Scientist: The target is the bacterial transcriptional repressor NrdR: MPKIIKQRNNMREPFNEQKLREGLYRALEKRPVGEEEVEKLIEDIKKDIRATGEREVKSRLIGEVIMKRLRGLDEVAFIRFASVYRRFEDITEFSEEVEKLTKD

The starting design is a 94-residue minibinder: MELTIEDKLEMLLKAIEKVKDEKKMMKVFVIIANYMDKAENEEDLKKLKEVLRKAAKSYKKEFAKELLKDFYYNVGILGDSEIQEVVKEVLEEQ

Folding the sequences together gives this model.
């Protein structure tokens, strides 16, 4: 498995399958998705990441692969993961979201 | 002129005071997560940890605990052990 390139400092961490497993079980907690389906999801995600052919992948790519696969498996889990994972690409968008929260 | 990290944190702390429902609490957590993902040094992460503590106390305790768990596991998947440890420490205080 490729190493993960962290967004904030471009440092690398080894891919950790156990952290992937734990996170997917959390996202699918209380969903009508069995253990066999979750294990297949893990293998499909690993396959998608390996298919890039890269020795190192950005954490953003991992998040996108997960969102794609979750969407096909359980829409509720997808929405929950995407809501927490959503990253702002633009600093202006970021400032606007903070101001919206204060303008009550 | 671009806002400093201190200005952004001050605005975020004011937003935290206005959290009155699950939707606003979730938005605050997402914003904090984005700031952490752009934090270039340990001092900024420490400041954001403190902001996360305050956000976690802004509304219903059990919902905050669920959001912190989601954040913890998400960041673990994305391979940032430093942020994951920060979130874990806040979660353990709940």
């Amino acid at each position: 498995m490729p190493k993960i390139i962290k967004q904030r400092n471009n440092m690398r961490e080894p891919f950790n399958e156990q952290k992937l497993r734990e996170g997917l079980y959390r996202a699918l907690e209380k969903r009508p998705v069995g253990e066999e389906e979750v294990e297949k999801l893990i293998e499909d995600i690993k396959k998608d990441i390996r298919a890039t052919g890269e020795r190192e992948v950005k954490s953003r790519l991992i998040g996108e692969v997960i969102m794609k696969r979750l969407r096909g498996l359980d829409e509720v889990a997808f929405i929950r993961f995407a809501s927490v994972y959503r990253r702002f690409e633009d600093i202006t968008e970021f400032s606007e979201e903070v101001e919206k929260l204060t303008k009550d | 002129m671009e806002l400093t990290i201190e200005d952004k944190l001050e605005m975020l702390l004011k937003a935290i005071e206005k959290v009155k429902d699950e939707k606003k609490m979730m938005k605050v957590f997402v914003i904090i997560a984005n700031y952490m993902d752009k934090a270039e040094n340990e001092e900024d992460l420490k400041k954001l940890k403190e902001v996360l503590r305050k956000a976690a106390k802004s509304y219903k305790k059990e919902f905050a605990k669920e959001l912190l768990k989601d954040f913890y596991y998400n960041v673990g998947i994305l391979g940032d052990s430093e942020i994951q440890e920060v979130v874990k420490e806040v979660l353990e205080e709940q």

Where do they meet?

Colleague: Binder helices 1 and 2 lie against target Phe88, Phe94, Val98 and Leu101. Helix 4 covers target Leu20, Gly23, Phe81 and Tyr85 and forms salt bridges with Arg26, while the following loop and helix meet target Arg8 and Glu13. None of these binders has been made or assayed, so structures and outcomes alike are predictions.

Scientist: The first step is I31E/D37A/S81D. Binder Ile31 touches target Glu97 and Val98, Asp37 meets target Gln7, Arg8 and Arg87, and Ser81 hydrogen-bonds to target Glu13. What happens?

Colleague: Predicted binding is weaker, with no reliable placement of the binder. New acids near target Glu97 and Glu13 may be repelled, but the changes cannot be separated. The starting design remains the template, meaning the best so far, on which each step builds.

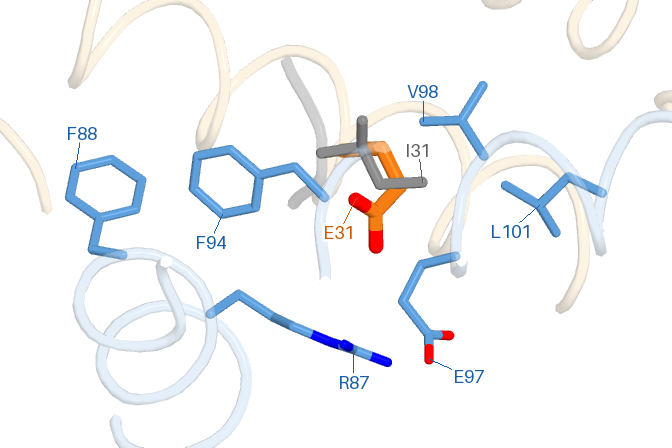
I31E near target Phe94, Glu97 and Val98, with the old side chain gray, the new one orange and target residues blue. Dashes in these pictures mark polar contacts in a single prediction; some don't hold up in repeat predictions, and the text doesn't count them.

Scientist: And E2R/D37S? Binder Glu2 has no lasting contact, and Asp37 pairs with target Arg87.

Colleague: Predicted binding is about the same. Ser37 loses the salt bridge but keeps a backbone hydrogen bond to target Arg8, suggesting the charge is dispensable.

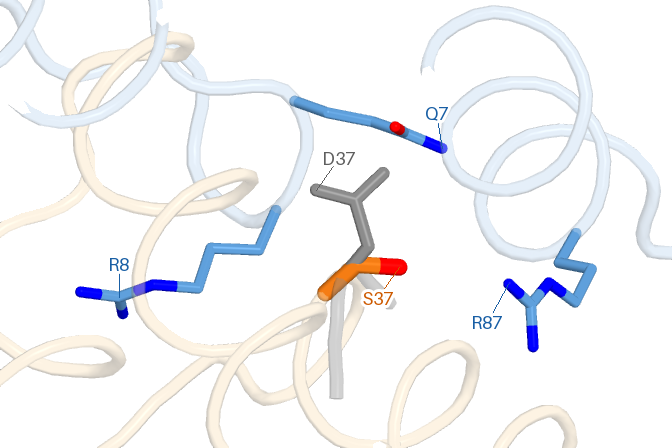
D37S beside target Gln7, Arg8 and Arg87.

Scientist: What about K24N/K27R/E66W? Both lysines touch target Leu101, and Glu66 pairs with target Arg26.

Colleague: This is predicted to bind far worse. No dependable complex emerges, so contacts cannot identify the cause.

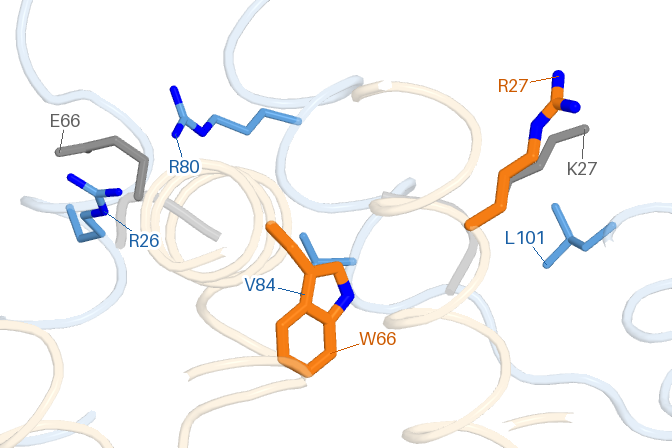
K27R/E66W, laid onto the earlier design's pose, near target Arg26, Arg80, Val84 and Leu101.

Scientist: In V19I/I31L/E40N, binder Val19 has no regular partner, Ile31 touches target Glu97 and Val98, and Glu40 grazes target Arg8. The result?

Colleague: The set is expected to enhance affinity and becomes the template. Leu31 reaches target Phe88, Phe94 and Val98, and binder Leu3 and Met11 also gain Phe94. Ile19 and Asn40 add no contacts. Leucine may fit this hydrophobic patch better, though its contribution is not isolated.

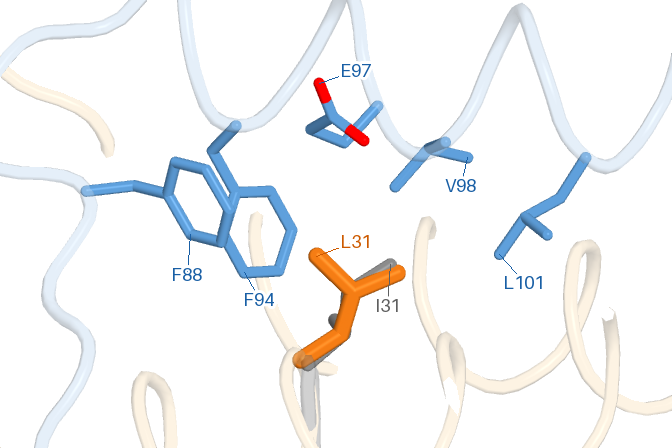
I31L among target Phe88, Phe94 and Val98.

Scientist: How does I77M fare? Binder Ile77 sits against target Leu20, Gly23, Ile66 and Phe81.

Colleague: It is predicted to bind better and is carried forward. Met77 keeps those partners and adds target Leu24, while binder Leu78 gains target Ile62. The longer, flexible side chain probably reaches farther into this nonpolar pocket than branched isoleucine.

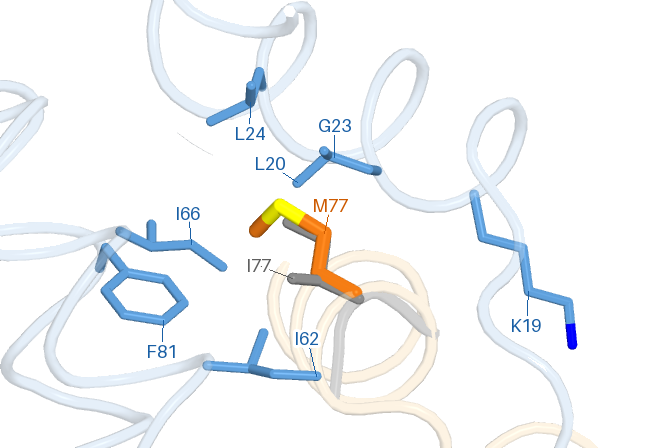
I77M among target Leu20, Gly23, Leu24, Ile66 and Phe81.

Scientist: Y73F removes a hydroxyl from a ring lying along target Glu22, Gly23 and Arg26. Does that matter?

Colleague: The predicted effect is neutral, so the template keeps tyrosine. Phe73 touches the same residues, suggesting the ring does the work.

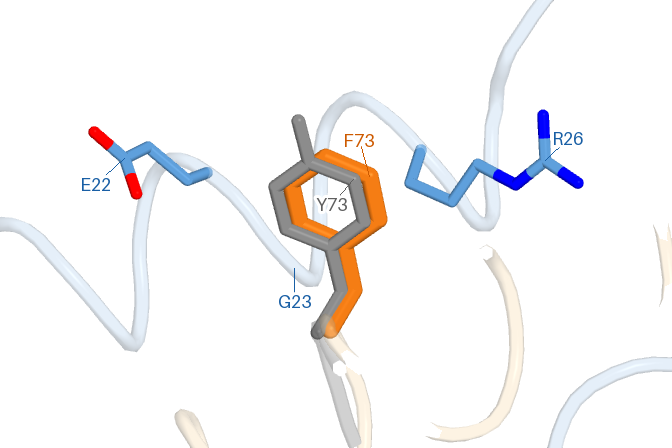
Y73F against target Glu22, Gly23 and Arg26.

Scientist: What of K18Y/N34K/D37Y? The old residues meet target Thr102, Phe94 and Arg87, respectively.

Colleague: The predicted effect is negative. Tyr18 stays on target Thr102, Lys34 moves to target Arg87 and Phe88, and Tyr37 trades the salt bridge for contact with Phe88. Adding a positive charge beside that arginine while removing an acid may be unfavorable.

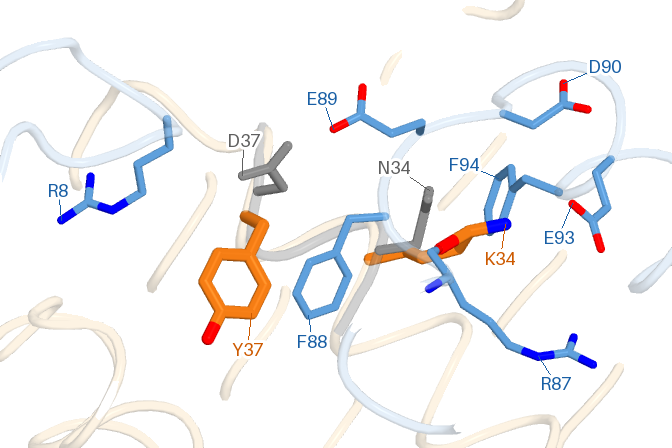
N34K/D37Y near target Arg87, Phe88 and Phe94.

Scientist: And K18E/D37N, where the lysine touches target Thr102 and the aspartate pairs with target Arg87?

Colleague: Expected affinity hardly moves. Glu18 keeps its partner, while Asn37 only brushes the target. Again the salt bridge looks optional, although new contacts from binder Leu31 and Lys38 could compensate.

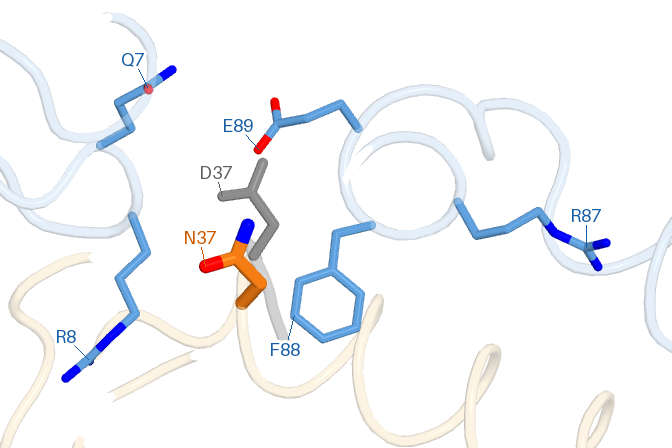
D37N near target Arg8, Arg87, Phe88 and Glu89.

Scientist: In K14Q/K69I, binder Lys14 skims target Thr102 and Lys69 rests on target Arg26. What follows?

Colleague: It is predicted to bind about as well. Both contacts persist, so binder position 69 probably needs no charge to lie against the arginine.

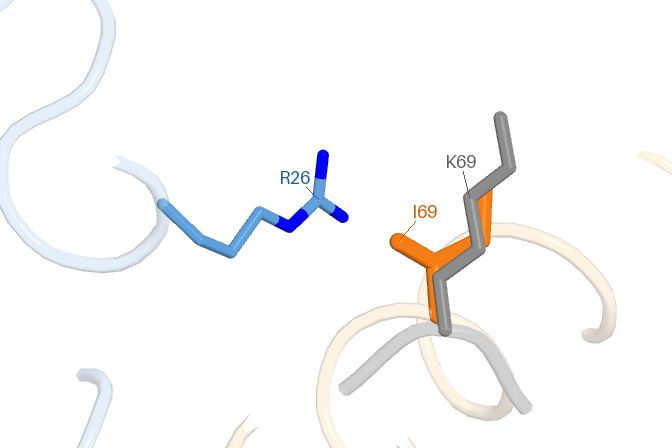
K69I beside target Arg26.

Scientist: What about M11V/V30M? Binder Met11 now touches target Ser95 and Val98, and Val30 touches target Ser83.

Colleague: Predicted binding is essentially unchanged. Val11 shifts to target Phe94 and Met30 to target Arg87, apparently an even exchange.

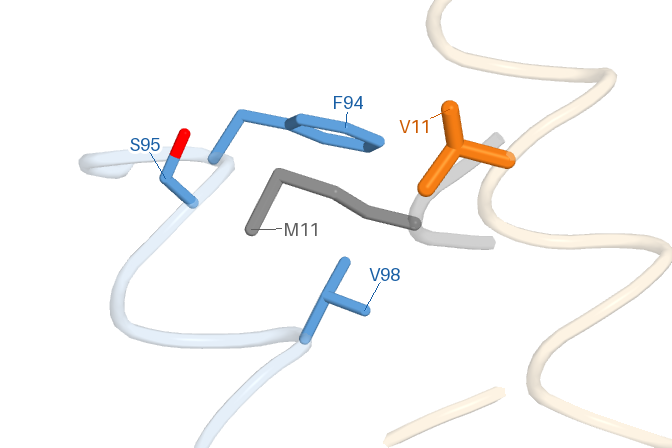
M11V near target Phe94, Ser95 and Val98.

Scientist: M11I/E66L changes that same methionine and the glutamate paired with target Arg26. How does it do?

Colleague: This pair is expected to reduce affinity. Ile11 contacts target Phe94 and Val98, while Leu66 keeps the backbone hydrogen bond to Arg26 but cannot form the salt bridge. That loss is a plausible cause, consistent with the step containing E66W, though neither isolates it.

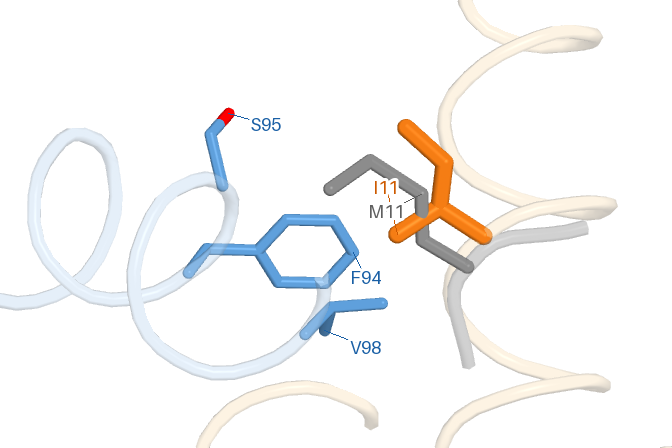
M11I near target Phe94, Ser95 and Val98.

Scientist: And N34M/Y73Q/G79Y? Binder Asn34 touches target Phe94, Tyr73 lies along target Glu22, Gly23 and Arg26, and Gly79 grazes target Ile4, Lys6 and Glu13.

Colleague: By the model, it is far less likely to bind, and its position on the target is uncertain. Losing the ring at 73 or crowding the loop at 79 could be responsible.

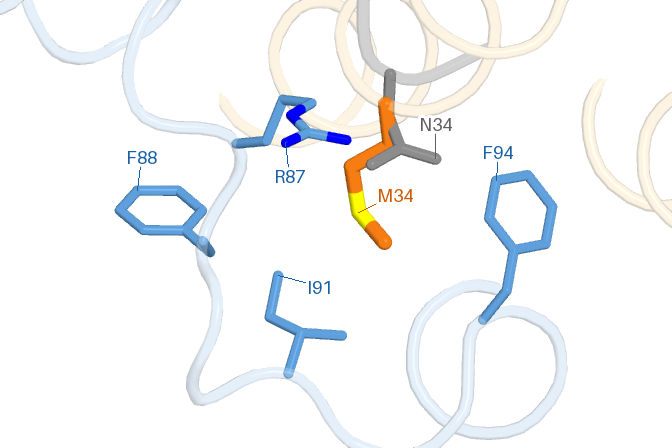
N34M near target Arg87, Phe88, Ile91 and Phe94.

Scientist: In A39L/N74F, the backbone of binder Ala39 hydrogen-bonds to target Arg8, and Asn74 touches target Phe81. What is predicted?

Colleague: Predicted binding is stronger, and both changes enter the template. Leu39 keeps the backbone bond, while Phe74 spreads across target Arg26, Ala27, Arg80, Phe81 and Val84. The ring probably fills a largely nonpolar space that asparagine leaves open, though Leu39 may contribute too.

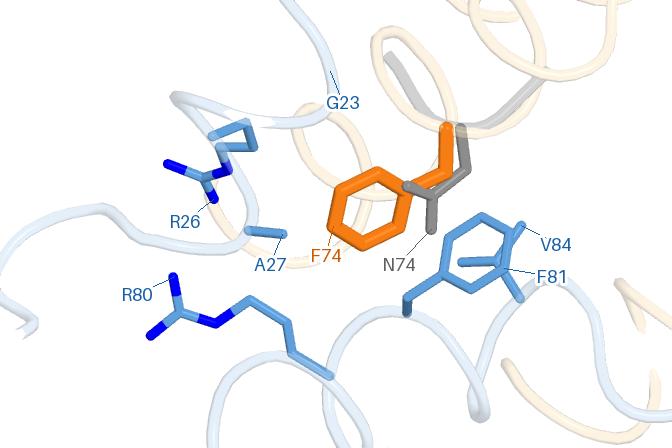
N74F among target Arg26, Ala27, Arg80, Phe81 and Val84.

Scientist: What about L39H/L78D? Binder Leu39 has that backbone bond, and Leu78 nestles against target Ile62, Phe81 and Tyr85.

Colleague: The predicted effect is strongly negative. His39 loses the bond, and Asp78 touches target Ser59 and Ile62 but neither aromatic ring. Burying a charge in this hydrophobic patch is probably costly.

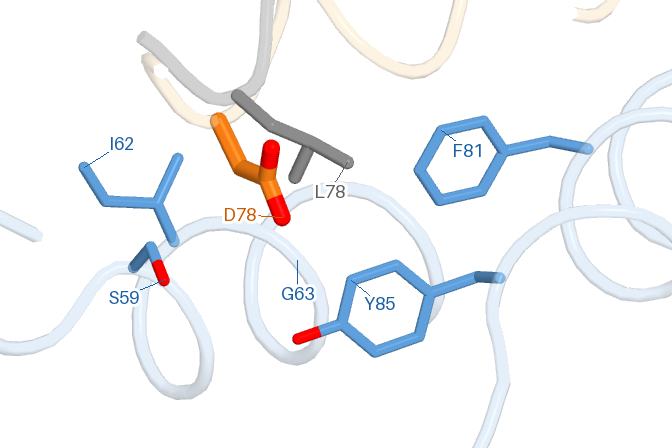
L78D near target Ser59, Ile62, Phe81 and Tyr85.

Scientist: And L39I/L78F, starting from those same contacts?

Colleague: It is predicted to bind worse. Ile39 retains the bond, and Phe78 keeps target Phe81 and Tyr85 but exchanges Ile62 for Gly63. Shape may matter here as well as hydrophobicity, though the change at 39 could share the blame.

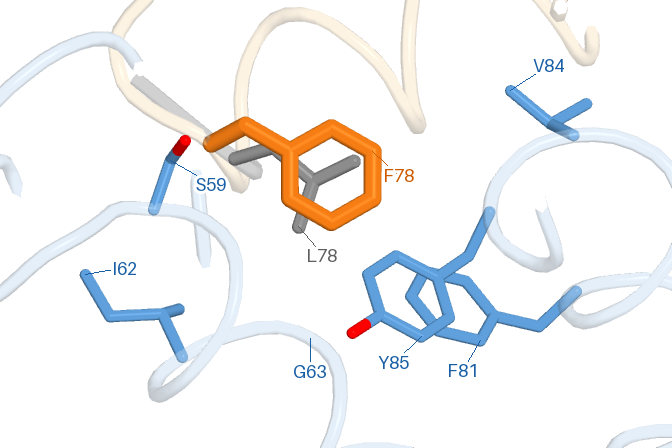
L78F near target Ile62, Gly63, Phe81 and Tyr85.

Scientist: In K8L/K18N/N34Y, binder Lys8 touches target Phe94, Lys18 meets target Leu101 and Thr102, and Asn34 meets target Phe88 and Phe94. Any effect?

Colleague: Modelled affinity stays level. Leu8 and Tyr34 both add target Ile91, while Asn18 loses target Leu101. Gains and losses may cancel.

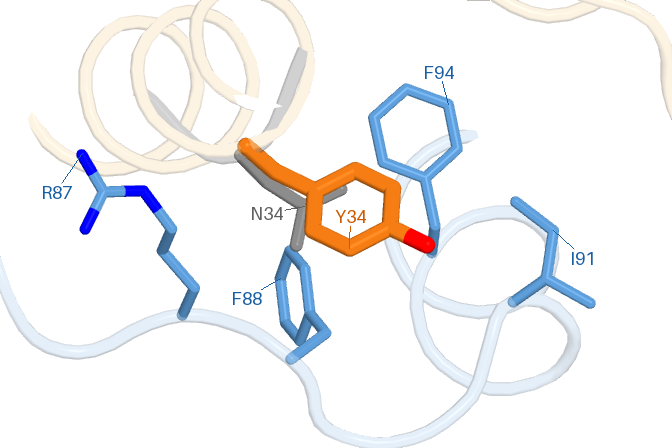
N34Y beside target Phe88, Ile91 and Phe94.

Scientist: How about L3F/A15V? Binder Leu3 rests on target Phe94, and Ala15 just reaches target Val98, Leu101 and Thr102.

Colleague: Binding is less likely, by the model. Val15 sits against target Val98 and Thr102, but Phe3 leaves Phe94 and binder Lys18 loses its contacts. The extra bulk may disturb how helix 1 sits.

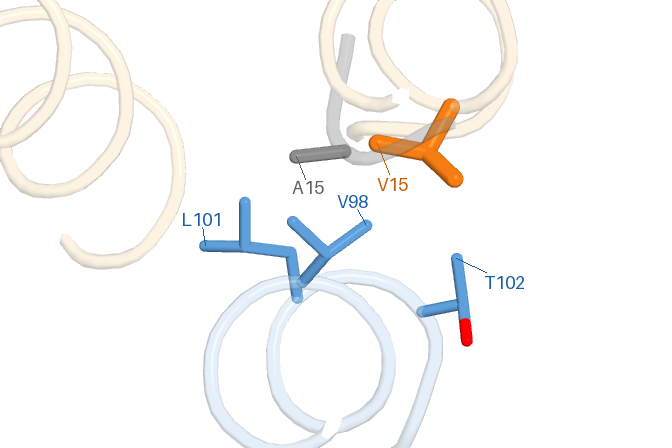
A15V facing target Val98, Leu101 and Thr102.

Scientist: And V28L/V30L/D37E? Binder Val28 grazes target Leu101, Val30 touches target Ser83 and Phe88, and Asp37 pairs with target Arg87.

Colleague: No clear change in affinity is expected, and the template stays. Leu28 settles against target Leu101, Leu30 moves to target Arg86, and Glu37 keeps the salt bridge while hydrogen-bonding to the backbone of target Arg8. Losses elsewhere, including binder Leu31 against target Phe88, may offset these gains.

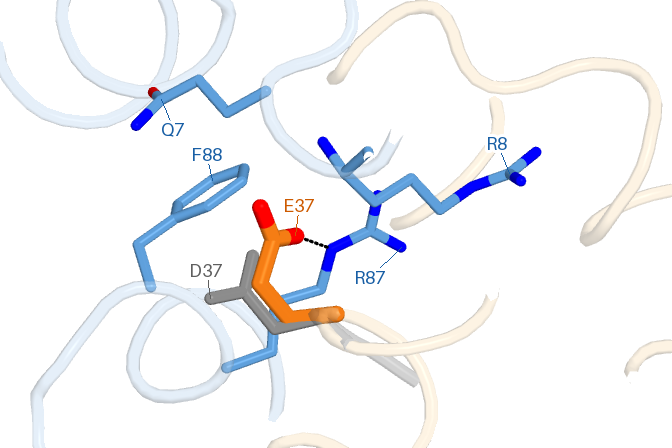
D37E near target Arg8, Arg87 and Phe88.

Scientist: Which design is best overall?

Colleague: The one carrying V19I/I31L/A39L/E40N/N74F/I77M, which is predicted to bind far better than the start: MELTIEDKLEMLLKAIEKIKDEKKMMKVFVLIANYMDKLNNEEDLKKLKEVLRKAAKSYKKEFAKELLKDFYYFVGMLGDSEIQEVVKEVLEEQ

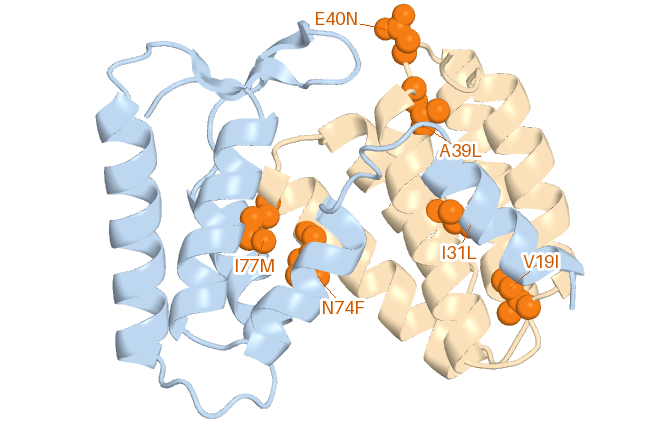
The final complex, with the target pale blue, the binder pale orange and side chains that differ from the start as orange spheres.

Scientist: So what does this target want from a binder?

Colleague: The predictions favor well-fitted hydrophobic side chains on two patches. On binder helix 4, Met77 reaches target Leu24, Phe74 lies between target Ala27 and Val84, and Leu78 meets target Ile62 and Tyr85, with either tyrosine or phenylalanine at binder position 73. On helix 2, Leu31 covers target Phe88, Phe94 and Val98. Of the favorable changes, only I77M is isolated.

Around these patches, the predictions favor keeping binder Glu66 paired with target Arg26, and tentatively binder Gly79 and Ser81 near target Glu13. Binder positions 18, 30, 37 and 69 tolerate some variety. Designs with an acid at 31 or 78, a ring at 78, or added bulk at 3 and 15 are predicted to bind worse, although each carries several changes. Extra contacts at the rim bring no clear predicted gain.